# Editing a minibinder against a DUF192 domain-containing protein

The starting design is a 91-residue minibinder with four helices, modelled against a largely aromatic surface of a DUF192 domain-containing protein from Bacillota. All structures and binding changes here are computed predictions, with no lab measurement behind them.

Target sequence (possibly one domain of the protein): MALINLSNHRTLANSLFKADTFWKRFKGLMFTKELSADCGLQIHPCRSIHTFFMNYTIDVLYLDDKNRVIAIDHKMKPYKLGKYYKASQSVIELPAGRASETNTNIGDQLEIQH

Starting design: HITADELYELAAAIEGMEFAFLAAVMKLAADLIKKGGEVDESFKDSLRKAYKEFAEKVAEEEPGDEMSEEDEEMLIDGFAKEIAKIKKAEQ

Predicted structure:
Amino acid sequence: MALINLSNHRTLANSLFKADTFWKRFKGLMFTKELSADCGLQIHPCRSIHTFFMNYTIDVLYLDDKNRVIAIDHKMKPYKLGKYYKASQSVIELPAGRASETNTNIGDQLEIQH
Amino acid sequence: HITADELYELAAAIEGMEFAFLAAVMKLAADLIKKGGEVDESFKDSLRKAYKEFAEKVAEEEPGDEMSEEDEEMLIDGFAKEIAKIKKAEQ
């Protein structure tokens, strides 16, 4: 799957992986050494995330049920608990700085392409 | 890096939430580090016990969303490996 920003036609990830079972969502990116520059993880459903037992910094996008960006955590460090976003249906975890690099902002429309 | 005291603080902050298993893992890690214990099979058994207690609750709420024995061991090994790194960094 690929993740595209439709608001500016930029690609956020060429290889988007999905965590859609409880245990996949729980594990997330824990124990991994890095997240490759063209990869991302969608956690669905999800309204809050944590970075406990992570080894690197990430960008976090919070998406509503139409894949619109409602919040962004830039360069979220390991061992942090994110805020809870009631309107969030999905969370996208990306390499640190990817949101800024792609000029991705709150209000942007995203698309997951199969 | 995170310290044993910080693990206790995080565990307390998230205890009673949907992260109850993660809080238990943090407490077990902090206890091990404070005691100067080893990340061995006995410690991993403590992690497995905490996992099983939490997994019973998950199965009640999300039937059919179960982790295989292989995936469980990968999770337990993942926690053990990271806890060993934290212990080494505290020295």

On one side of the site, the target's helical F22 and W23 meet binder F54 and V58 on helix 3, along with the loop that follows. In the middle, target F26, M30 and F31 lie against binder helix 4, while helix 2 reaches across target F26, H50, F52 and F53. On the far side, binder L10 and I14 cover target F52. This design is the first lead, and each round edits whichever design is the current lead.

## Round 1: L10F+L22R

Given L10F+L22R, the variant is expected to fall short of the current lead in binding the target, and both edits are dropped. Binder L10 on helix 1 rests against target F52, and binder L22 on helix 2 sits among target F26, H50, F52 and F53. The variant cannot be placed reliably, so its contacts are unknown. Burying a charged arginine among those rings is a likely cost, but the bulkier phenylalanine may also contribute.

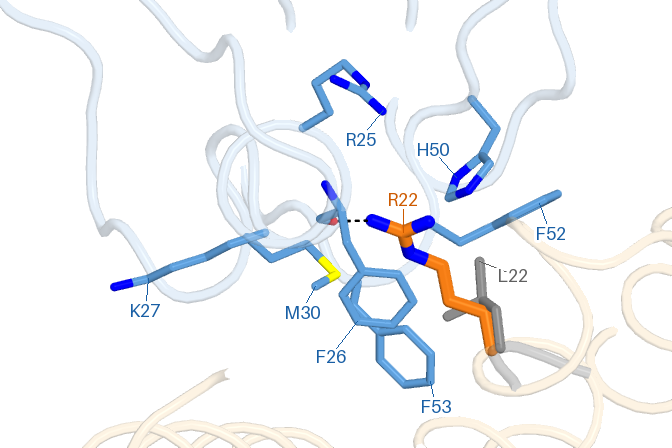
The L22R edit near target F26, H50, F52 and F53, with the old side chain in gray, the new one in orange and target residues in blue. Dashes in these pictures mark polar contacts in a single prediction; the text follows the consensus of the predictions, so the two can differ.

## Round 2: L22I+D65F

Predicted binding after L22I+D65F is about the same, so the current lead stays. Binder I22 still meets target F52 and F53 but no longer reaches F26 or H50. In the loop after helix 3, binder D65 touches target T21 and F22 and hydrogen-bonds to the F22 backbone, whereas phenylalanine only lies against F22. Binder helix 3 also loses its packing with target W23, while binder F54 gains target F26. The separate effects of the two edits are unresolved.

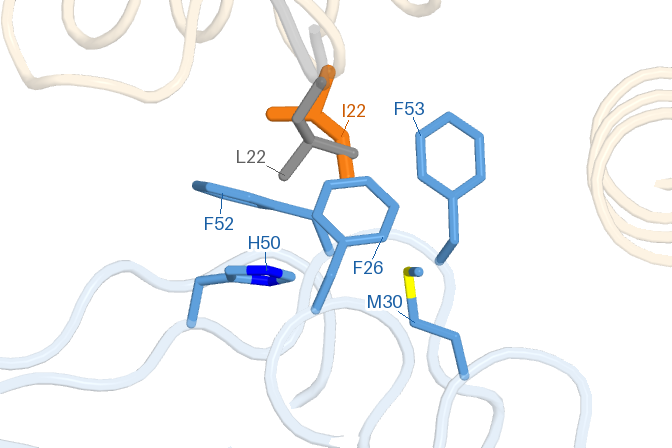
The L22I edit with target F26, M30, H50, F52 and F53.

## Round 3: D65P

The prediction for D65P places it roughly level with the current lead, and it is not kept. Proline gives up the aspartate's hydrogen bond and its contacts with target T21 and F22, and only grazes target W23. Binder L22 also parts from target F52, and binder V58 from target W23. The hydrogen bond appears dispensable, perhaps because water can replace it at the edge of an interface.

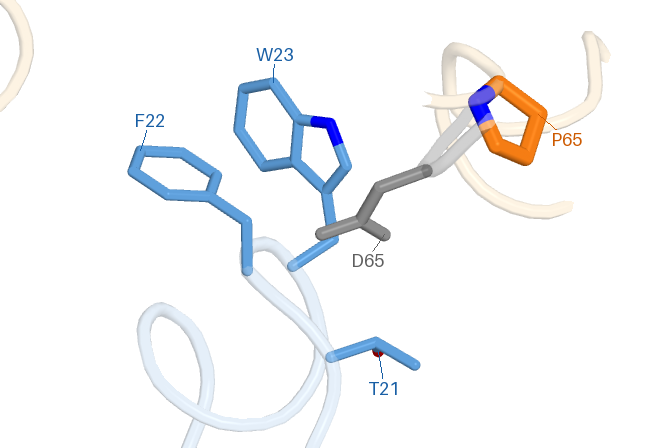
The D65P edit beside target T21, F22 and W23.

## Round 4: D65M

If the binder takes D65M, its complex with the target is predicted to form about as readily, and the current lead stands. The flexible, nonpolar methionine lies against target F22 without the aspartate's hydrogen bond, and binder V58 loses target W23. A greasier side chain in this loop seems to bring no net benefit.

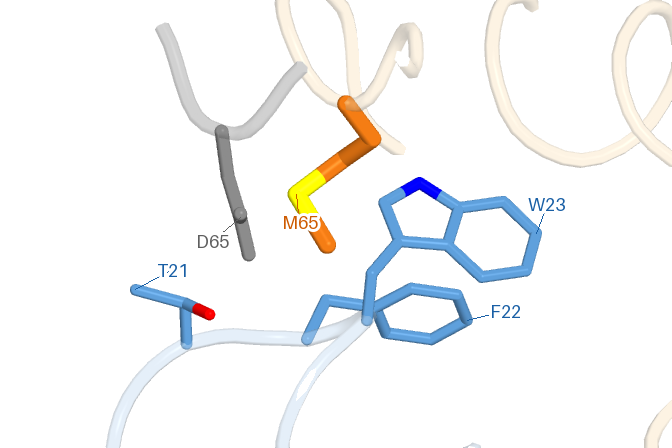
The D65M edit with target T21, F22 and W23.

## Round 5: D65N

Given D65N, the variant is expected to roughly equal the current lead in binding, and the edit is set aside. Asparagine is close to aspartate in shape but has no charge. It stays against target F22 and makes a backbone hydrogen bond to target W23, while binder L22 loses target F52 and binder V58 loses target W23. The loop apparently does not need a negative charge here.

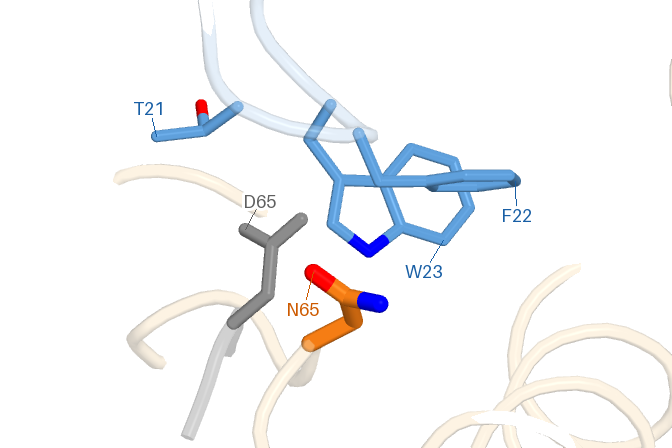
The D65N edit near target T21, F22 and W23.

## Round 6: E66G

Modelled binding after E66G is essentially unchanged, so the current lead keeps its glutamate. This binder loop residue only brushes target W23, as does the glycine that replaces it. Glycine removes the side chain and frees the backbone, and neither change seems to matter at so marginal a contact.

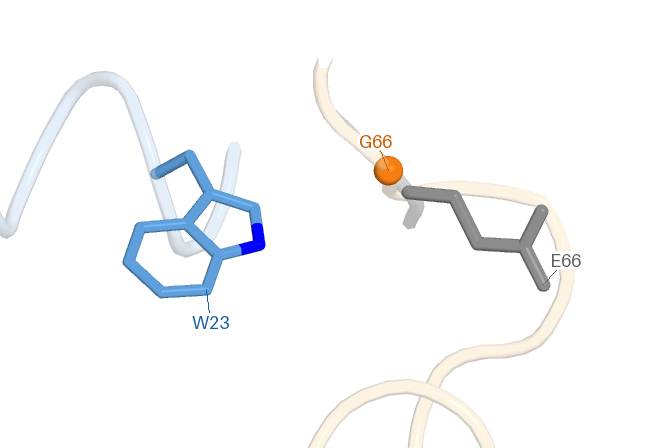
The E66G edit beside target W23.

## Round 7: A55W

Computed binding puts A55W about level with the current lead, and it is not carried forward. Binder A55 on helix 3 just reaches target W23. The much larger tryptophan settles against target F22, but binder F54 and V58 both lose target W23. The new ring may simply trade existing packing for its own.

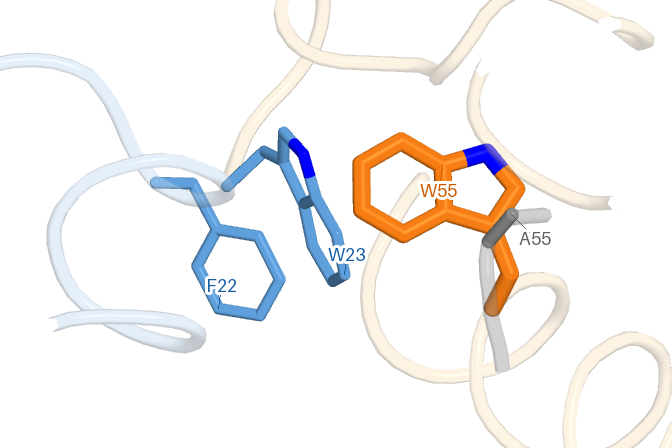
The A55W edit with target F22 and W23.

## Round 8: K85E

With K85E, the complex is predicted to form about as readily as before, and the current lead is retained. Binder K85 on helix 4 makes only glancing contact with target N55, and glutamate finds no lasting partner. Binder L22 also loses target F52. Tolerance of a full charge reversal suggests that this position contributes little to the interface.

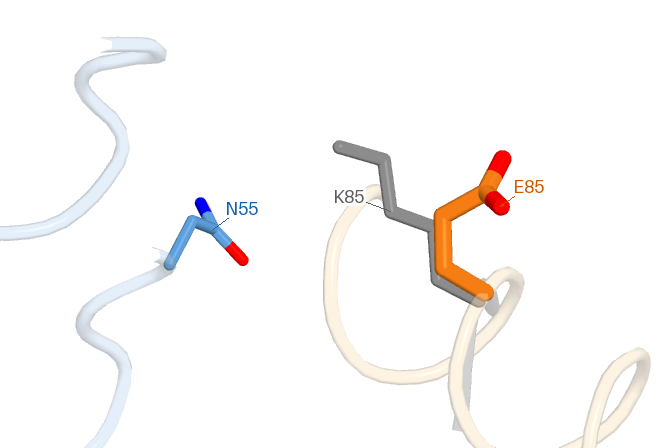
The K85E edit near target N55.

## Round 9: F54M

Given F54M, the variant is expected to bind about as well as the current lead, which keeps its phenylalanine. On binder helix 3, both side chains press against target F22 and W23. This suggests that the target's two rings need nonpolar cover here, and that it need not be aromatic.

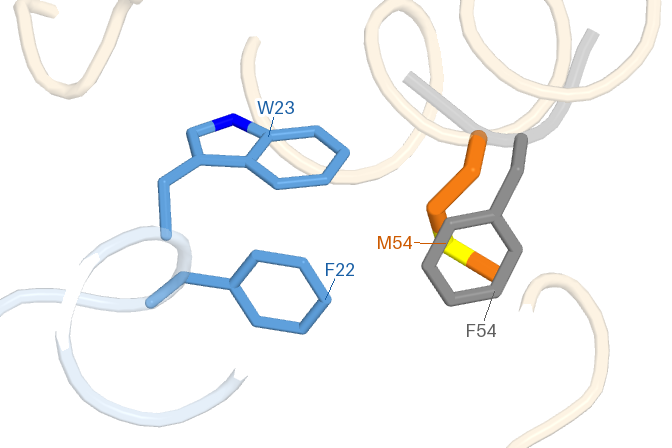
The F54M edit beside target F22 and W23.

## Round 10: E82I

Predicted binding after E82I is weaker, and the edit is dropped. Binder E82 on helix 4 lies along target F31 and F53 and hydrogen-bonds to target N55. No dependable arrangement emerges for the variant, so there are no new contacts to compare. Glutamate offers a nonpolar stem with a polar tip, and the shorter, branched isoleucine probably cannot fill both roles.

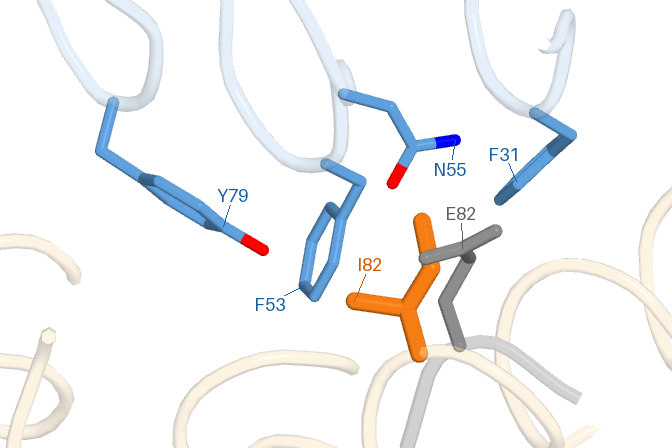
The E82I edit with target F31, F53, N55 and Y79.

## Round 11: A89Q

The prediction ranks A89Q about even with the current lead, and it is left out. This position lies near the end of binder helix 4, where neither alanine nor glutamine makes consistent contact with the target. The added polar group presumably faces solvent.

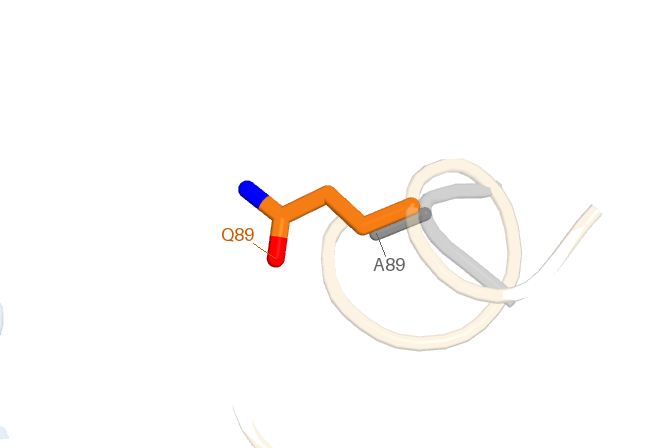
The A89Q edit, with no target residue close enough to be drawn.

## Round 12: D65Y

If the binder takes D65Y, the complex is expected to form about as readily, so the current lead stays. Tyrosine lies against target F22 and W23. Elsewhere, binder M17 gains target L81 and binder F54 gains target F26, but binder V58 loses target W23 and binder F79 loses target F26 and M30. As with the other replacements of binder D65, contacts shift without a net gain, which points to a permissive position.

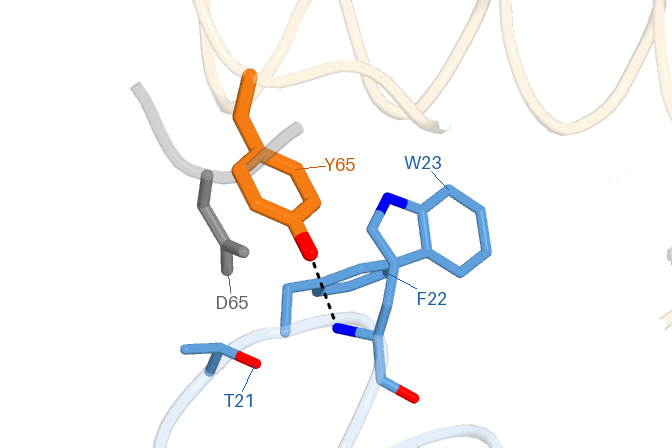
The D65Y edit beside target T21, F22 and W23.

## Round 13: F79Y

Given F79Y, the variant is expected to surpass the current lead in binding the target, and it becomes the new lead. Binder F79 on helix 4 contacts target F26, M30, F31 and F53, and tyrosine keeps all but F26. Binder F54 now covers target F26, binder A55 closes on target W23, and binder M17 reaches target L81.

No hydrogen bond to the target appears for the added hydroxyl, so the tyrosine's own contacts do not explain the gain. It may instead seat the binder a little differently and improve packing elsewhere.

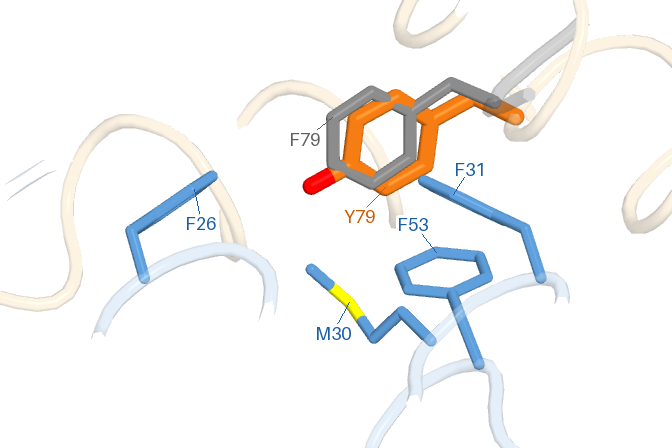
The F79Y edit with target F26, M30, F31 and F53.

## Round 14: A11L+L22Y

Predicted binding after A11L+L22Y is far stronger, and both edits join F79Y in the current lead. On binder helix 1, A11 has no stable contact, whereas leucine reaches target F52. On helix 2, binder L22 touches target F26, H50 and F53 going into this round. Tyrosine keeps those, adds target M30 and hydrogen-bonds to target H50.

The neighbouring contacts also rearrange. Binder L7 gains target F52 and Y79, and binder I14 gains target L81, while binder I2 leaves target Y79 and binder M17 and F19 leave target L81. Tyrosine plausibly suits this pocket by offering a ring to the nonpolar residues and a hydroxyl to the histidine, while leucine adds cover for target F52. Neither edit is tested alone, so the credit belongs to the pair.

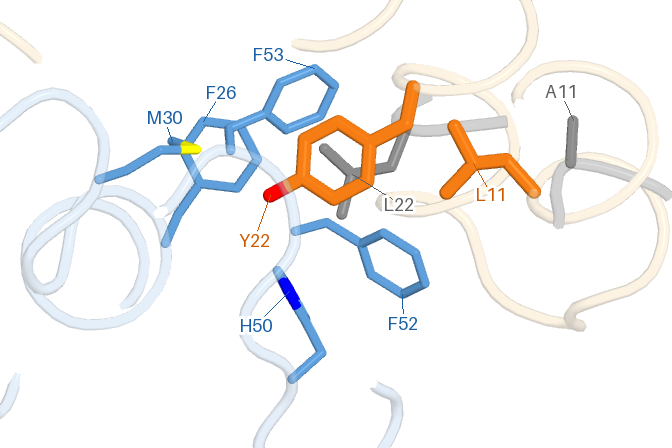
The A11L+L22Y edits with target F26, M30, H50, F52 and F53.

## Round 15: L75I

Computed binding places L75I below the current lead, so leucine stays. Binder L75 on helix 4 spans target F26 and F31, but isoleucine touches only F31. The two side chains are the same size, with isoleucine branching closer to the backbone. The loss therefore suggests that shape and reach matter here, beyond being nonpolar.

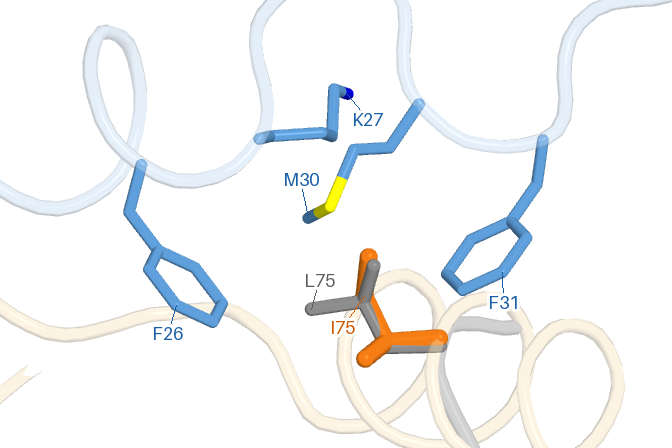
The L75I edit near target F26, K27, M30 and F31.

## Round 16: A55W+L75P

If the binder takes A55W+L75P, the complex is predicted to form far less readily, and neither edit is kept. In the current lead, binder A55 sits against target W23, and binder L75 against target F26 and F31. The variant has no trustworthy placement from which to read contacts.

Proline is the likelier cause, since it disrupts helices and removes a leucine already sensitive to replacement. However, A55W was neutral only in the starting design, where the alanine sat more loosely, so it may share the blame.

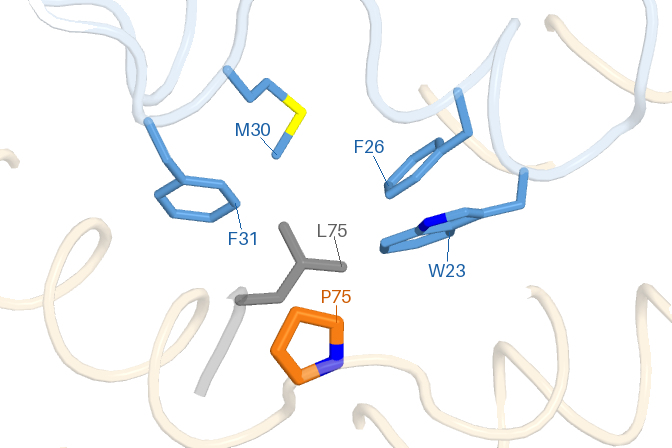
The L75P edit with target W23, F26, M30 and F31.

## Final design: A11L+L22Y+F79Y

The best design is the lead from round 14, carrying A11L+L22Y+F79Y. It is predicted to bind far better than the starting design, and its interface is modelled with confidence.

Final sequence: HITADELYELLAAIEGMEFAFYAAVMKLAADLIKKGGEVDESFKDSLRKAYKEFAEKVAEEEPGDEMSEEDEEMLIDGYAKEIAKIKKAEQ

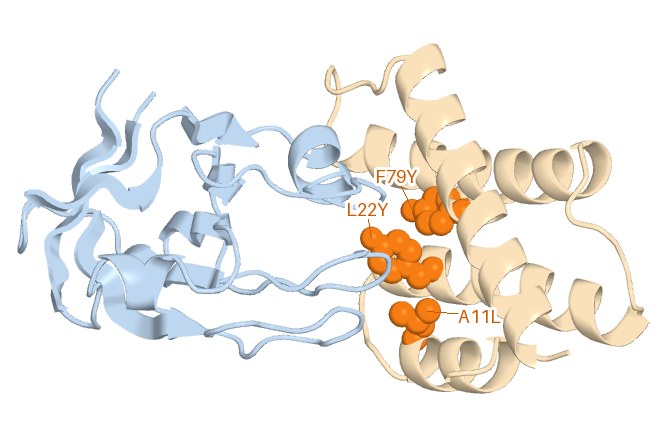
The whole final complex, with the target in pale blue, the binder in pale orange and the side chains of A11L+L22Y+F79Y as orange spheres.

## What this target wants from a binder

The predictions favor broad nonpolar cover of the target's aromatic residues, with polar tips where a partner is available. At the centre, they favor tyrosine at binder position 79, against target M30, F31 and F53. They also favor the pairing of binder Y22, which hydrogen-bonds to target H50, with binder L11, which joins binder L7, L10, I14 and F19 around target F52.

Helix 4 does best keeping leucine at position 75 to span target F26 and F31. It also favors glutamate over isoleucine at position 82, which hydrogen-bonds to target Y79 in the final design. Target F22 and W23 take nonpolar cover from binder helix 3, where phenylalanine and methionine serve about equally at position 54 in the starting design. The replacements tried at binder positions 65, 66, 85 and 89 make little predicted difference.

The predictions argue against isoleucine at binder positions 75 and 82. With less certainty, because each came with a second edit, they also argue against arginine at position 22 and proline at position 75.